Target, an ATP/GTP-binding protein from Actinomycetes (the sequence may be one domain of it): MAQLARSSFVLPDPVIHASPRPEHLQLVGLPTWLWIDRGMWKPKSVTASVPGVSVTVTAKPALVVWWMGDGGKARCDGPGTPYSVGAAPAASSSDCSYTYSTSSAGQPENAFLVKSAITWTVRWSSGGQTGVLAPLTTTAASAFQVAQAQSLTTAPREV
Starting binder, a nanobody: QVQLQESGGGLVQPGGSLRLSCAASGSTISNDFLGWYRQVPGKERELVATITPDNTTAFADSARGRFTISRGNAKNTVYLQMNNLKPEDTAVYYCWSARFGRRLYETWGQGTQVTVSS

In silico complex, binder last:
Amino acid sequence: MAQLARSSFVLPDPVIHASPRPEHLQLVGLPTWLWIDRGMWKPKSVTASVPGVSVTVTAKPALVVWWMGDGGKARCDGPGTPYSVGAAPAASSSDCSYTYSTSSAGQPENAFLVKSAITWTVRWSSGGQTGVLAPLTTTAASAFQVAQAQSLTTAPREV
Amino acid sequence: QVQLQESGGGLVQPGGSLRLSCAASGSTISNDFLGWYRQVPGKERELVATITPDNTTAFADSARGRFTISRGNAKNTVYLQMNNLKPEDTAVYYCWSARFGRRLYETWGQGTQVTVSS
């Protein structure tokens, strides 16, 4: 009996995370840490079985490309490292970050559209034979508002 | 969302040849595992031949040496060449596809009748 795995084999879209968080302002000149959920950064497999044939396909996440909405890109070899509270405020992530050089003022909704794309390498095996399929891509998008870093505001005092 | 349509069946004398075609629509088959199965009324479908995306083929014992499977990715079609046909090859022949994308999709065609008789 063929094992149809439509509902049990789904390559996940990335879940976008950043520091500062996407719903907060990013700052020009300071690194934005980028990462995706690590729980999905693992091989996914499915087997199709029909009488006389069993084929297993495995997709492995290999790379994340980030389009930052300002024309720039970040290419990361892995899912990125979540920001840790103990990291220095101006520190870049060790493996995945982007520093904006312009604000998002003037963009629709005053935000850059950020896209994240996972590239999956795909292999198959059947009856002692193996091979490679074309890579697969899953994507997600988020909006980042990017502002100029402002000097510390001293409220006008009478003077 | 791939749809498969078989053609090329018909009546043929023992020892004759037929070429079955399975045209895919809705999307390309270049990454698909493809195959041909056949069914005699009252029996289960049985494997005839399969072909991988890398063009590795496999055959049931009853077909080995007489049948050839191939794909034409430019024409989005898989073929079954059947030579030296025998009465026991009489069946409805079905095309099969398994596609691995974000999800696994499996599709069967409607079938084409092959009858081998004098």

Residues are numbered sequentially along each chain, not by an antibody scheme. No experiment stands behind what follows: the structures and the effects of mutations are all computed.

The site on the target has two characters. One is a greasy face of strands, including V46, A48, V55, V57 and W124, with L133 on a nearby loop. The other is the chain's beginning, a loop running from M1 to D13, which offers exposed backbone and two charged residues, R6 and D13.

In the starting model, the binder's CDR3 loop does most of the work. F100 sits among target V46, V55 and V57, L104 rests on V46 and A48, and R102 pairs with D13 and hydrogen-bonds to L11. CDR1 and CDR2 reach W124 and L133. Each candidate below is compared with the parent sequence, the best design so far.

### A98->L

Binder A98, in CDR3, makes no steady contact with the target. If we swap in the A98->L variant, does the binder hold onto the target any differently?

Prediction: Yes, it holds on much better, and A98->L joins the parent sequence. L98 now rests on target A48 and V55, and binder R102 also reaches V10. A larger nonpolar side chain probably suits this greasy patch.

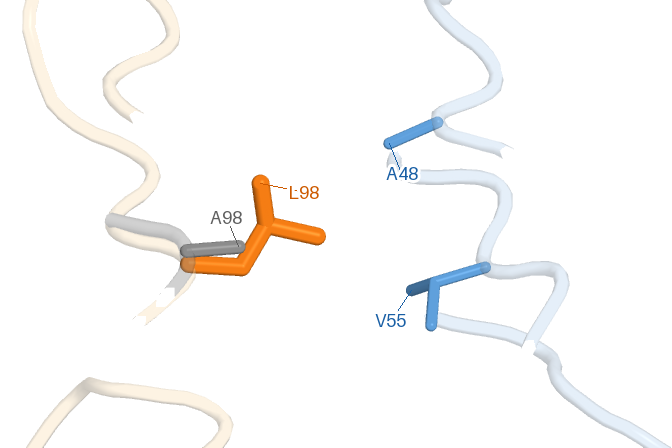
Close-up of A98->L beside target A48 and V55, with the old side chain gray, the new one orange and the target's residues blue. Each close-up shows one of several predicted models, with close polar atoms joined by dashes; the description keeps to bonds found in a majority of the models.

### R99->I + E106->I

Both residues are in the binder's CDR3. R99 has no steady contact, while E106 forms a salt bridge with target R6. Is this variant better, worse, or the same as the parent sequence for binding the target?

Prediction: Much worse, so the parent sequence stays. I99 still touches nothing steadily. I106 gains backbone pairing with A5 and contacts A5, A48 and V50, but F100 lets go of V46 and V55. Losing the charge pair with R6 may be part of the cost, though the two mutations are not separated.

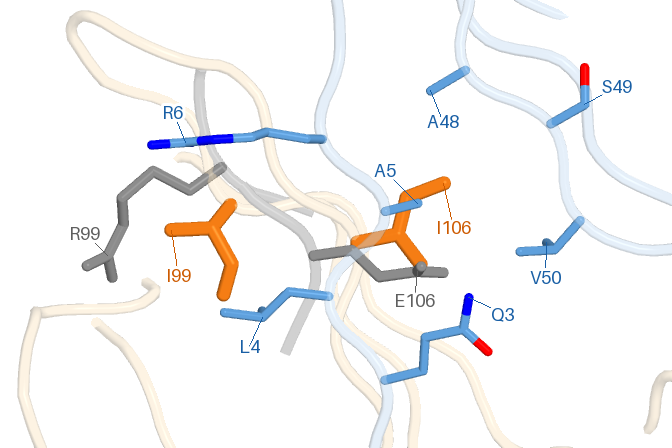
Close-up of R99->I + E106->I near target R6, A5, A48 and V50.

### F100->R + T107->S

In CDR3, binder F100 nestles against target V46, V55, V57 and L133, while T107 only grazes M1 and Q3. How does F100->R + T107->S look for binding?

Prediction: Poor; binding deteriorates severely, and the parent sequence stays. The model settles on no reliable pose, so there are no new contacts to read. A charged arginine is probably a bad match for this nonpolar pocket.

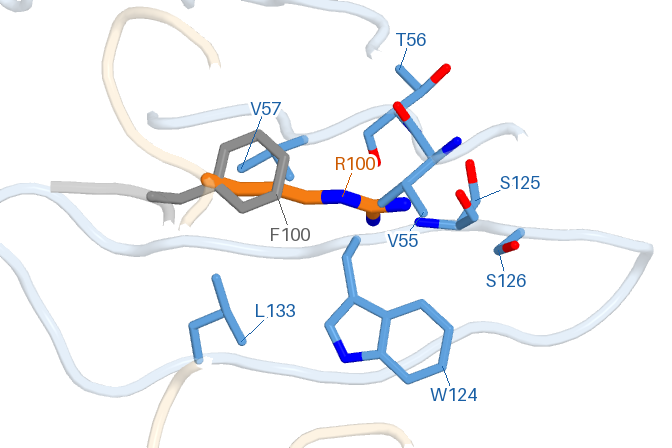
Close-up of F100->R, laid onto the earlier design's pose, near target V55, V57, W124 and L133.

### R102->G + E106->I

Binder R102 touches target V10 and T138, pairs with L11 through backbone and forms a salt bridge with D13. E106 has its own salt bridge, with R6. What would you expect R102->G + E106->I to do to the strength of binding, if anything?

Prediction: Probably weaken it greatly; the parent sequence stays. G102 merely brushes F9 and L136, while I106 pairs with the backbone of A5. F100 shifts too, leaving V46 and V55 for F9 and V122. Two charge pairs vanish together, a plausible reason for the drop.

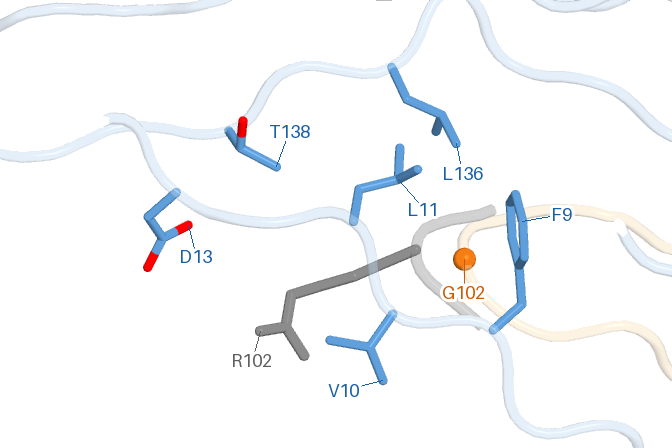
Close-up of R102->G near target L11, D13 and T138.

### N31->M + F33->V

Both residues are in the binder's CDR1. N31 touches target L133 and its side chain hydrogen-bonds to the backbone of A134; F33 rests on V55 and W124. Is this variant predicted to bind the target more strongly?

Prediction: No, it appears to bind far more weakly, and the parent sequence stays. No dependable pose emerges, so the new contacts are unknown. Exchanging aromatic F33 for a smaller valine may cost contact with W124, but the pair leaves the blame open.

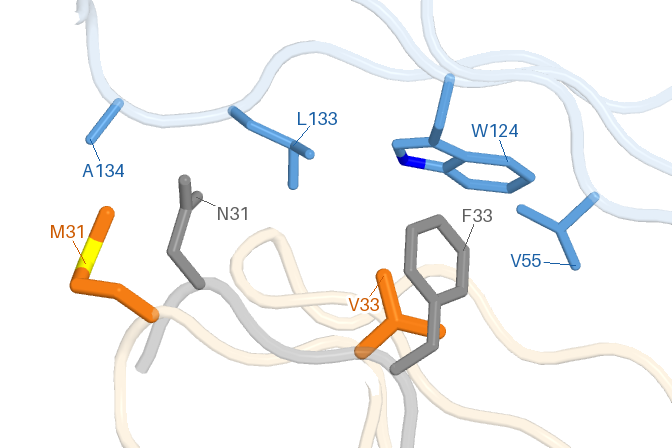
Close-up of N31->M + F33->V near target V55, W124, L133 and A134.

### F100->T + R102->Y

Binder F100 still fills the space by target V46, V55, V57 and L133, and R102 still holds L11 and D13. If we swap in both mutations, does the binder hold onto the target any differently?

Prediction: Yes, it loses hold badly; the parent sequence stays. T100 keeps only V57. Y102 pairs with the backbone of F9 and touches L11 and L136, but has no charge to offer D13. Less greasy surface and a lost salt bridge probably both hurt.

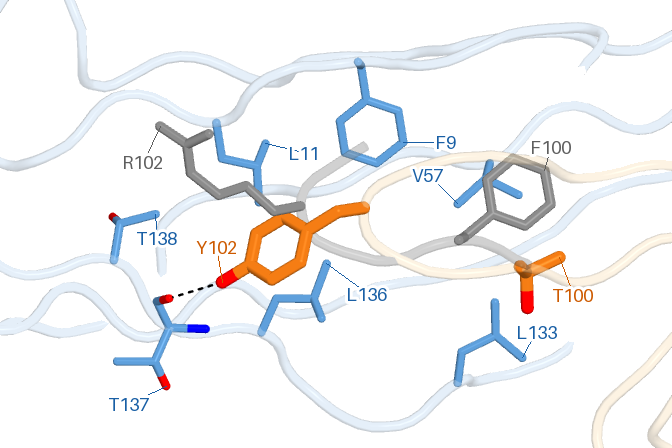
Close-up of F100->T + R102->Y near target F9, L11, V57 and T138.

### F100->Y + T107->S

The same F100 pocket is involved, now with a ring that carries a hydroxyl. T107 again only skims target M1 and Q3. Is this variant better, worse, or the same as the parent sequence for binding the target?

Prediction: Much worse; the parent sequence stays. Y100 touches V57, V122, L133 and L136, and its side chain hydrogen-bonds to the backbone of A134. Yet R102 loses its backbone pairing with L11, and both R102 and R103 leave V10. The added polarity may fit this greasy site poorly.

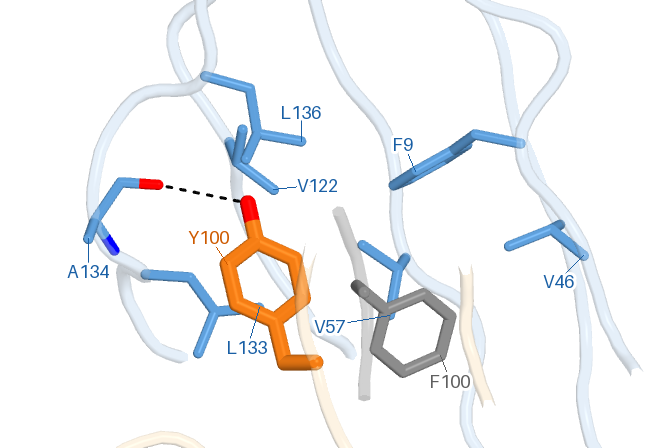
Close-up of F100->Y near target V57, V122, L133 and A134.

### N55->D + G101->E

Binder N55, in CDR2, has no steady contact. G101, in CDR3, lies lightly near target F9, L11 and L136. How does N55->D + G101->E look for binding?

Prediction: Promising: binding improves, and both mutations join the parent sequence. Neither new side chain makes a steady contact. Instead, F100 moves from V55 and L133 towards L11, V122 and L136. The contacts do not explain the gain, nor show which mutation brings it.

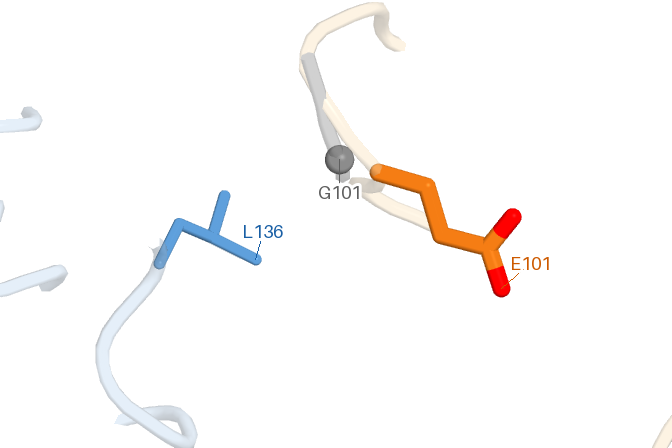
Close-up of G101->E near target L136.

### F100->L + Y105->F

In the new parent sequence, F100 touches target F9, L11, V46, V57, V122 and L136. Y105, also in CDR3, rests on Q3 and A5. What would you expect F100->L + Y105->F to do to the strength of binding, if anything?

Prediction: Probably weaken it; the parent sequence stays. L100 keeps F9, V57, V122 and L136 and adds L133, but loses L11 and V46. F105 keeps A5 and drops Q3. Leucine is greasy but lacks phenylalanine's flat ring, which may matter here.

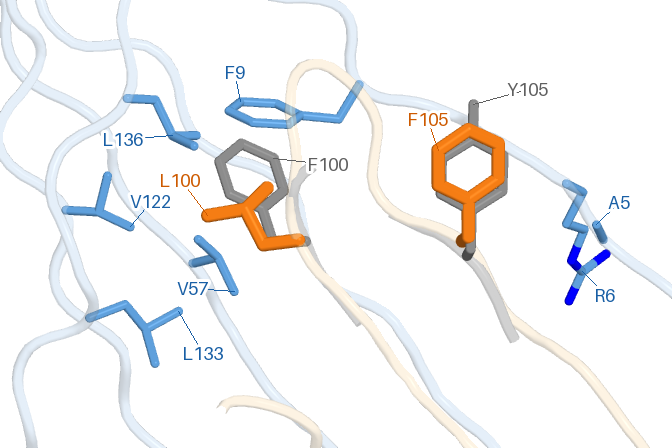
Close-up of F100->L + Y105->F near target A5, F9, V57 and V122.

### Y105->R + E106->I

Binder Y105 rests on target Q3 and A5. Its neighbor E106 pairs with the backbone of L4 and forms the salt bridge with R6. Is this variant predicted to bind the target more strongly?

Prediction: No, it appears to bind more weakly, and the parent sequence stays. R105 has only a slight touch on A5, and I106 turns to V50. L104 also loses its backbone pairing with R6. Trading E106's negative charge for a greasy side chain probably wastes the attraction of R6.

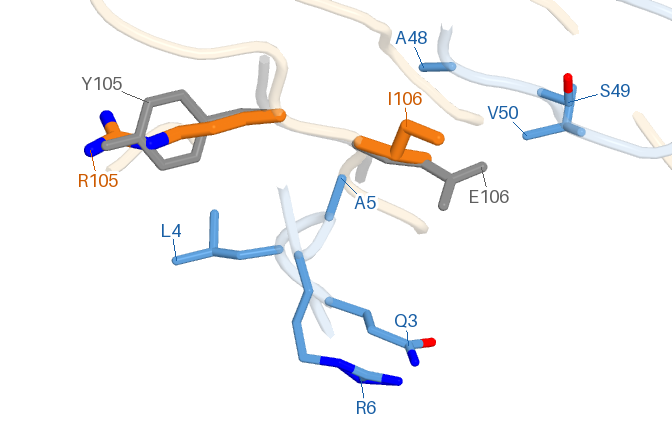
Close-up of Y105->R + E106->I near target L4, A5, R6 and V50.

### R103->W

Binder R103, in CDR3, lies against target V10. If we swap in the R103->W variant, does the binder hold onto the target any differently?

Prediction: Yes, it loses hold; the parent sequence stays. W103 keeps V10 and adds S7, but neighbors pay: F100 leaves V46, Y105 leaves Q3 and E106 loses some contact with R6. The bulky ring may disturb the loop around it.

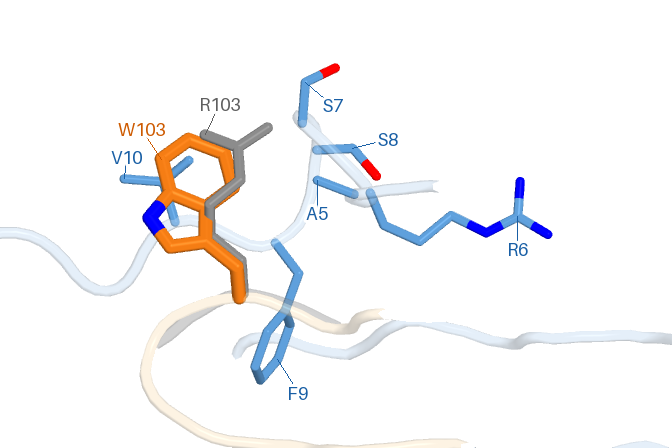
Close-up of R103->W near target S7 and V10.

### L98->Y + L104->Y

Binder L98 rests on target A48 and V55. L104 touches R6, V46 and A48 and pairs with the backbone of R6. Is this variant better, worse, or the same as the parent sequence for binding the target?

Prediction: Much worse; the parent sequence stays. Y98 gains contacts with S49 and V50 and hydrogen bonds to their backbone, while Y104 keeps its old contacts. Elsewhere, F100 leaves L11 and R102 leaves T138. Larger, more polar side chains may suit this tight, greasy area badly, despite the added bonds.

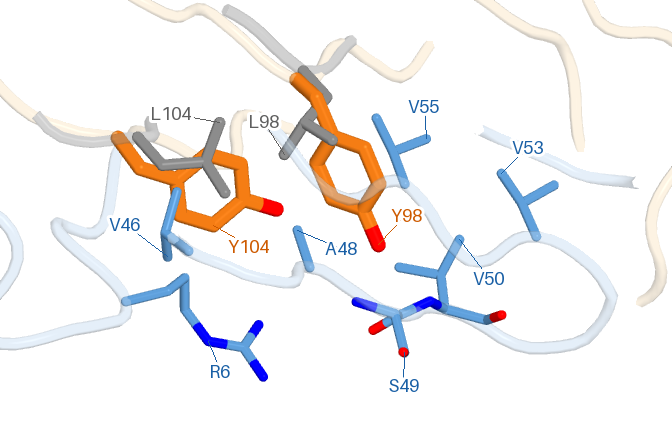
Close-up of L98->Y + L104->Y near target R6, V46, A48 and V50.

### N31->I

In the current parent sequence, binder N31 has only a faint contact with target L133. How does N31->I look for binding?

Prediction: Unremarkable, with binding about unchanged; the parent sequence stays. I31 makes no steady contact, and D54 in CDR2 leaves W124. With so little at stake in the old contact, a neutral result is unsurprising.

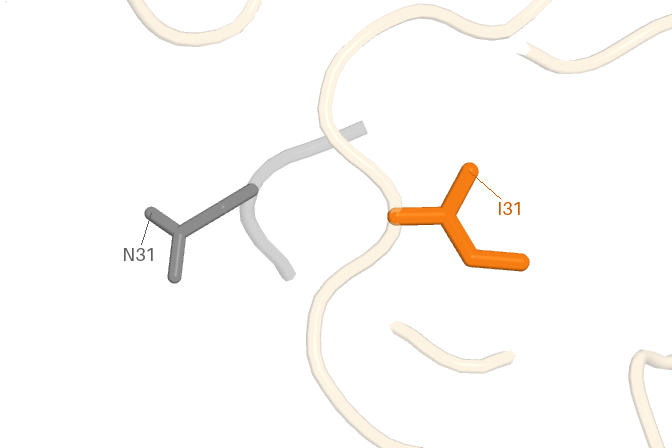
Close-up of N31->I, with the old binder laid onto the new pose and no target residue close enough to be drawn.

### T56->R + Y105->L

Binder T56, in CDR2, touches target Q129. Y105 rests on Q3 and A5. What would you expect T56->R + Y105->L to do to the strength of binding, if anything?

Prediction: Probably strengthen it, and both mutations join the parent sequence. R56 reaches W124 as well as Q129, and its side chain hydrogen-bonds to the backbone of T130. L105 keeps Q3 and A5. The longer, polar arginine probably helps, but the pair does not isolate its share.

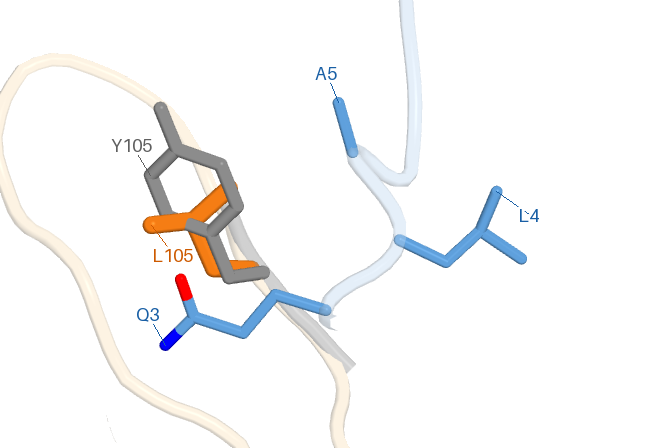
Close-up of Y105->L near target Q3 and A5.

### R56->S + L104->I

Binder R56 now holds target W124, Q129 and the backbone of T130. L104 touches R6, V46, T47 and A48 and pairs with the backbone of R6. Is this variant predicted to bind the target more strongly?

Prediction: No, it appears to bind far more weakly, and the parent sequence stays. S56 retains just a trace of contact with Q129. I104 keeps V46 and finds S7 and F9, but loses the pairing with R6. Serine is probably too short to replace arginine's contacts; the isoleucine's share is unclear.

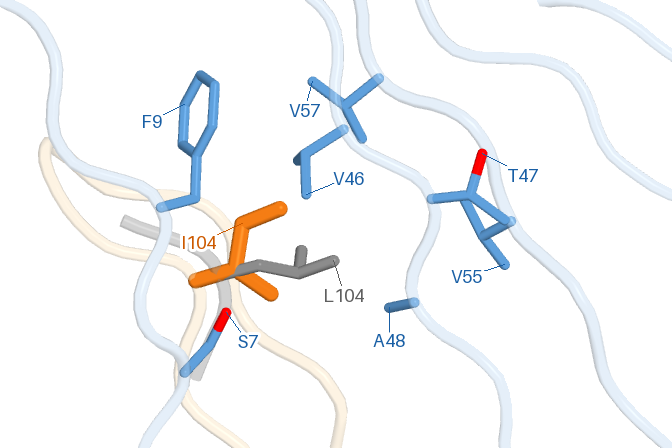
Close-up of L104->I near target S7, F9, V46 and A48.

### R103->I

Binder R103 still lies against target V10. If we swap in the R103->I variant, does the binder hold onto the target any differently?

Prediction: Yes, it loses hold; the parent sequence stays. I103 still touches V10, and F100 even gains A59. The contacts do not account for the loss, though giving up arginine's positive charge may contribute.

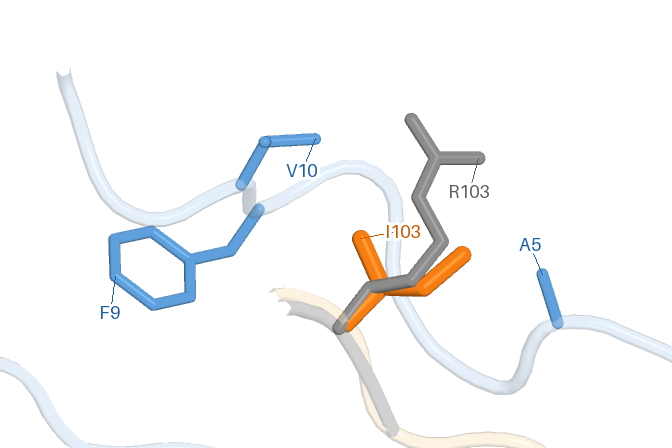
Close-up of R103->I near target V10.

### E101->N

Binder E101, in CDR3, has no steady contact with the target. Is the E101->N variant better, worse, or the same as the parent sequence for binding the target?

Prediction: About the same; the parent sequence stays. N101 comes faintly near L136, while R102 leaves V10. A side chain with no steady contact probably has little to lose.

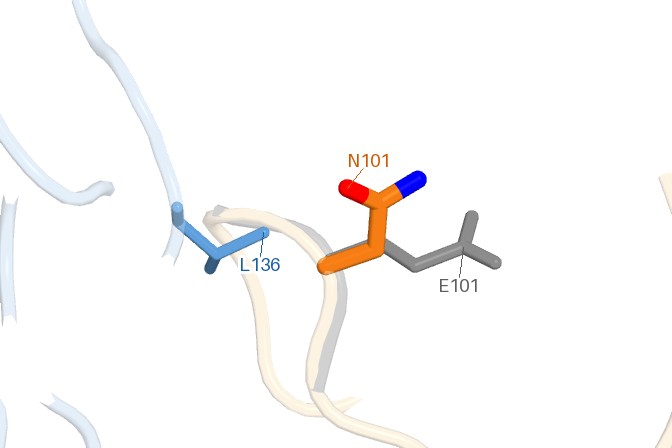
Close-up of E101->N near target L136.

### The best design and what the target wants

The best design carries N55->D, T56->R, A98->L, G101->E and Y105->L. It is predicted to bind far better than the starting binder, with moderate confidence in its modelled interface.

Best design: QVQLQESGGGLVQPGGSLRLSCAASGSTISNDFLGWYRQVPGKERELVATITPDDRTAFADSARGRFTISRGNAKNTVYLQMNNLKPEDTAVYYCWSLRFERRLLETWGQGTQVTVSS

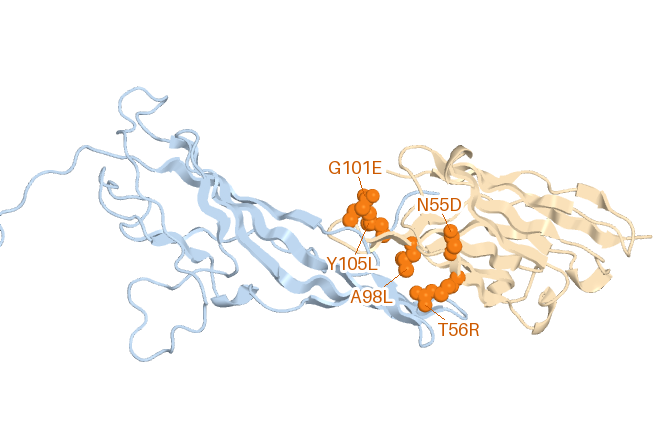
The whole complex, with the target pale blue, the binder pale orange and the side chains that differ from the start shown as orange spheres.

The predictions favor a greasy CDR3 center. Leucine at 98 has the clearest support, since it is tested alone. Phenylalanine at 100 outranks arginine, threonine, tyrosine and leucine, though each arrives with a second mutation. Leucine at 104 is also favored over tyrosine and isoleucine, with the same caution.

Around that center, charge appears useful. The predictions favor keeping R102 opposite target D13 and E106 opposite target R6; every candidate that removes either one ranks lower, always in a pair. R103 is better supported, because tryptophan and isoleucine each do worse alone, even while touching V10.

At the edges, F33 offers an aromatic surface to W124, but its importance is only suggested by a paired mutation. R56 reaches W124, Q129 and T130, and leucine at 105 suits Q3 and A5; they arrive together, so their credit is shared. Positions 31 and 101 look more forgiving: N31->I and E101->N change little.

What to avoid, then, is charge or extra polarity in the greasy center, and greasy replacements for the charged residues facing R6 and D13. New contacts alone are no guarantee: several candidates gain some and are still predicted to bind more weakly.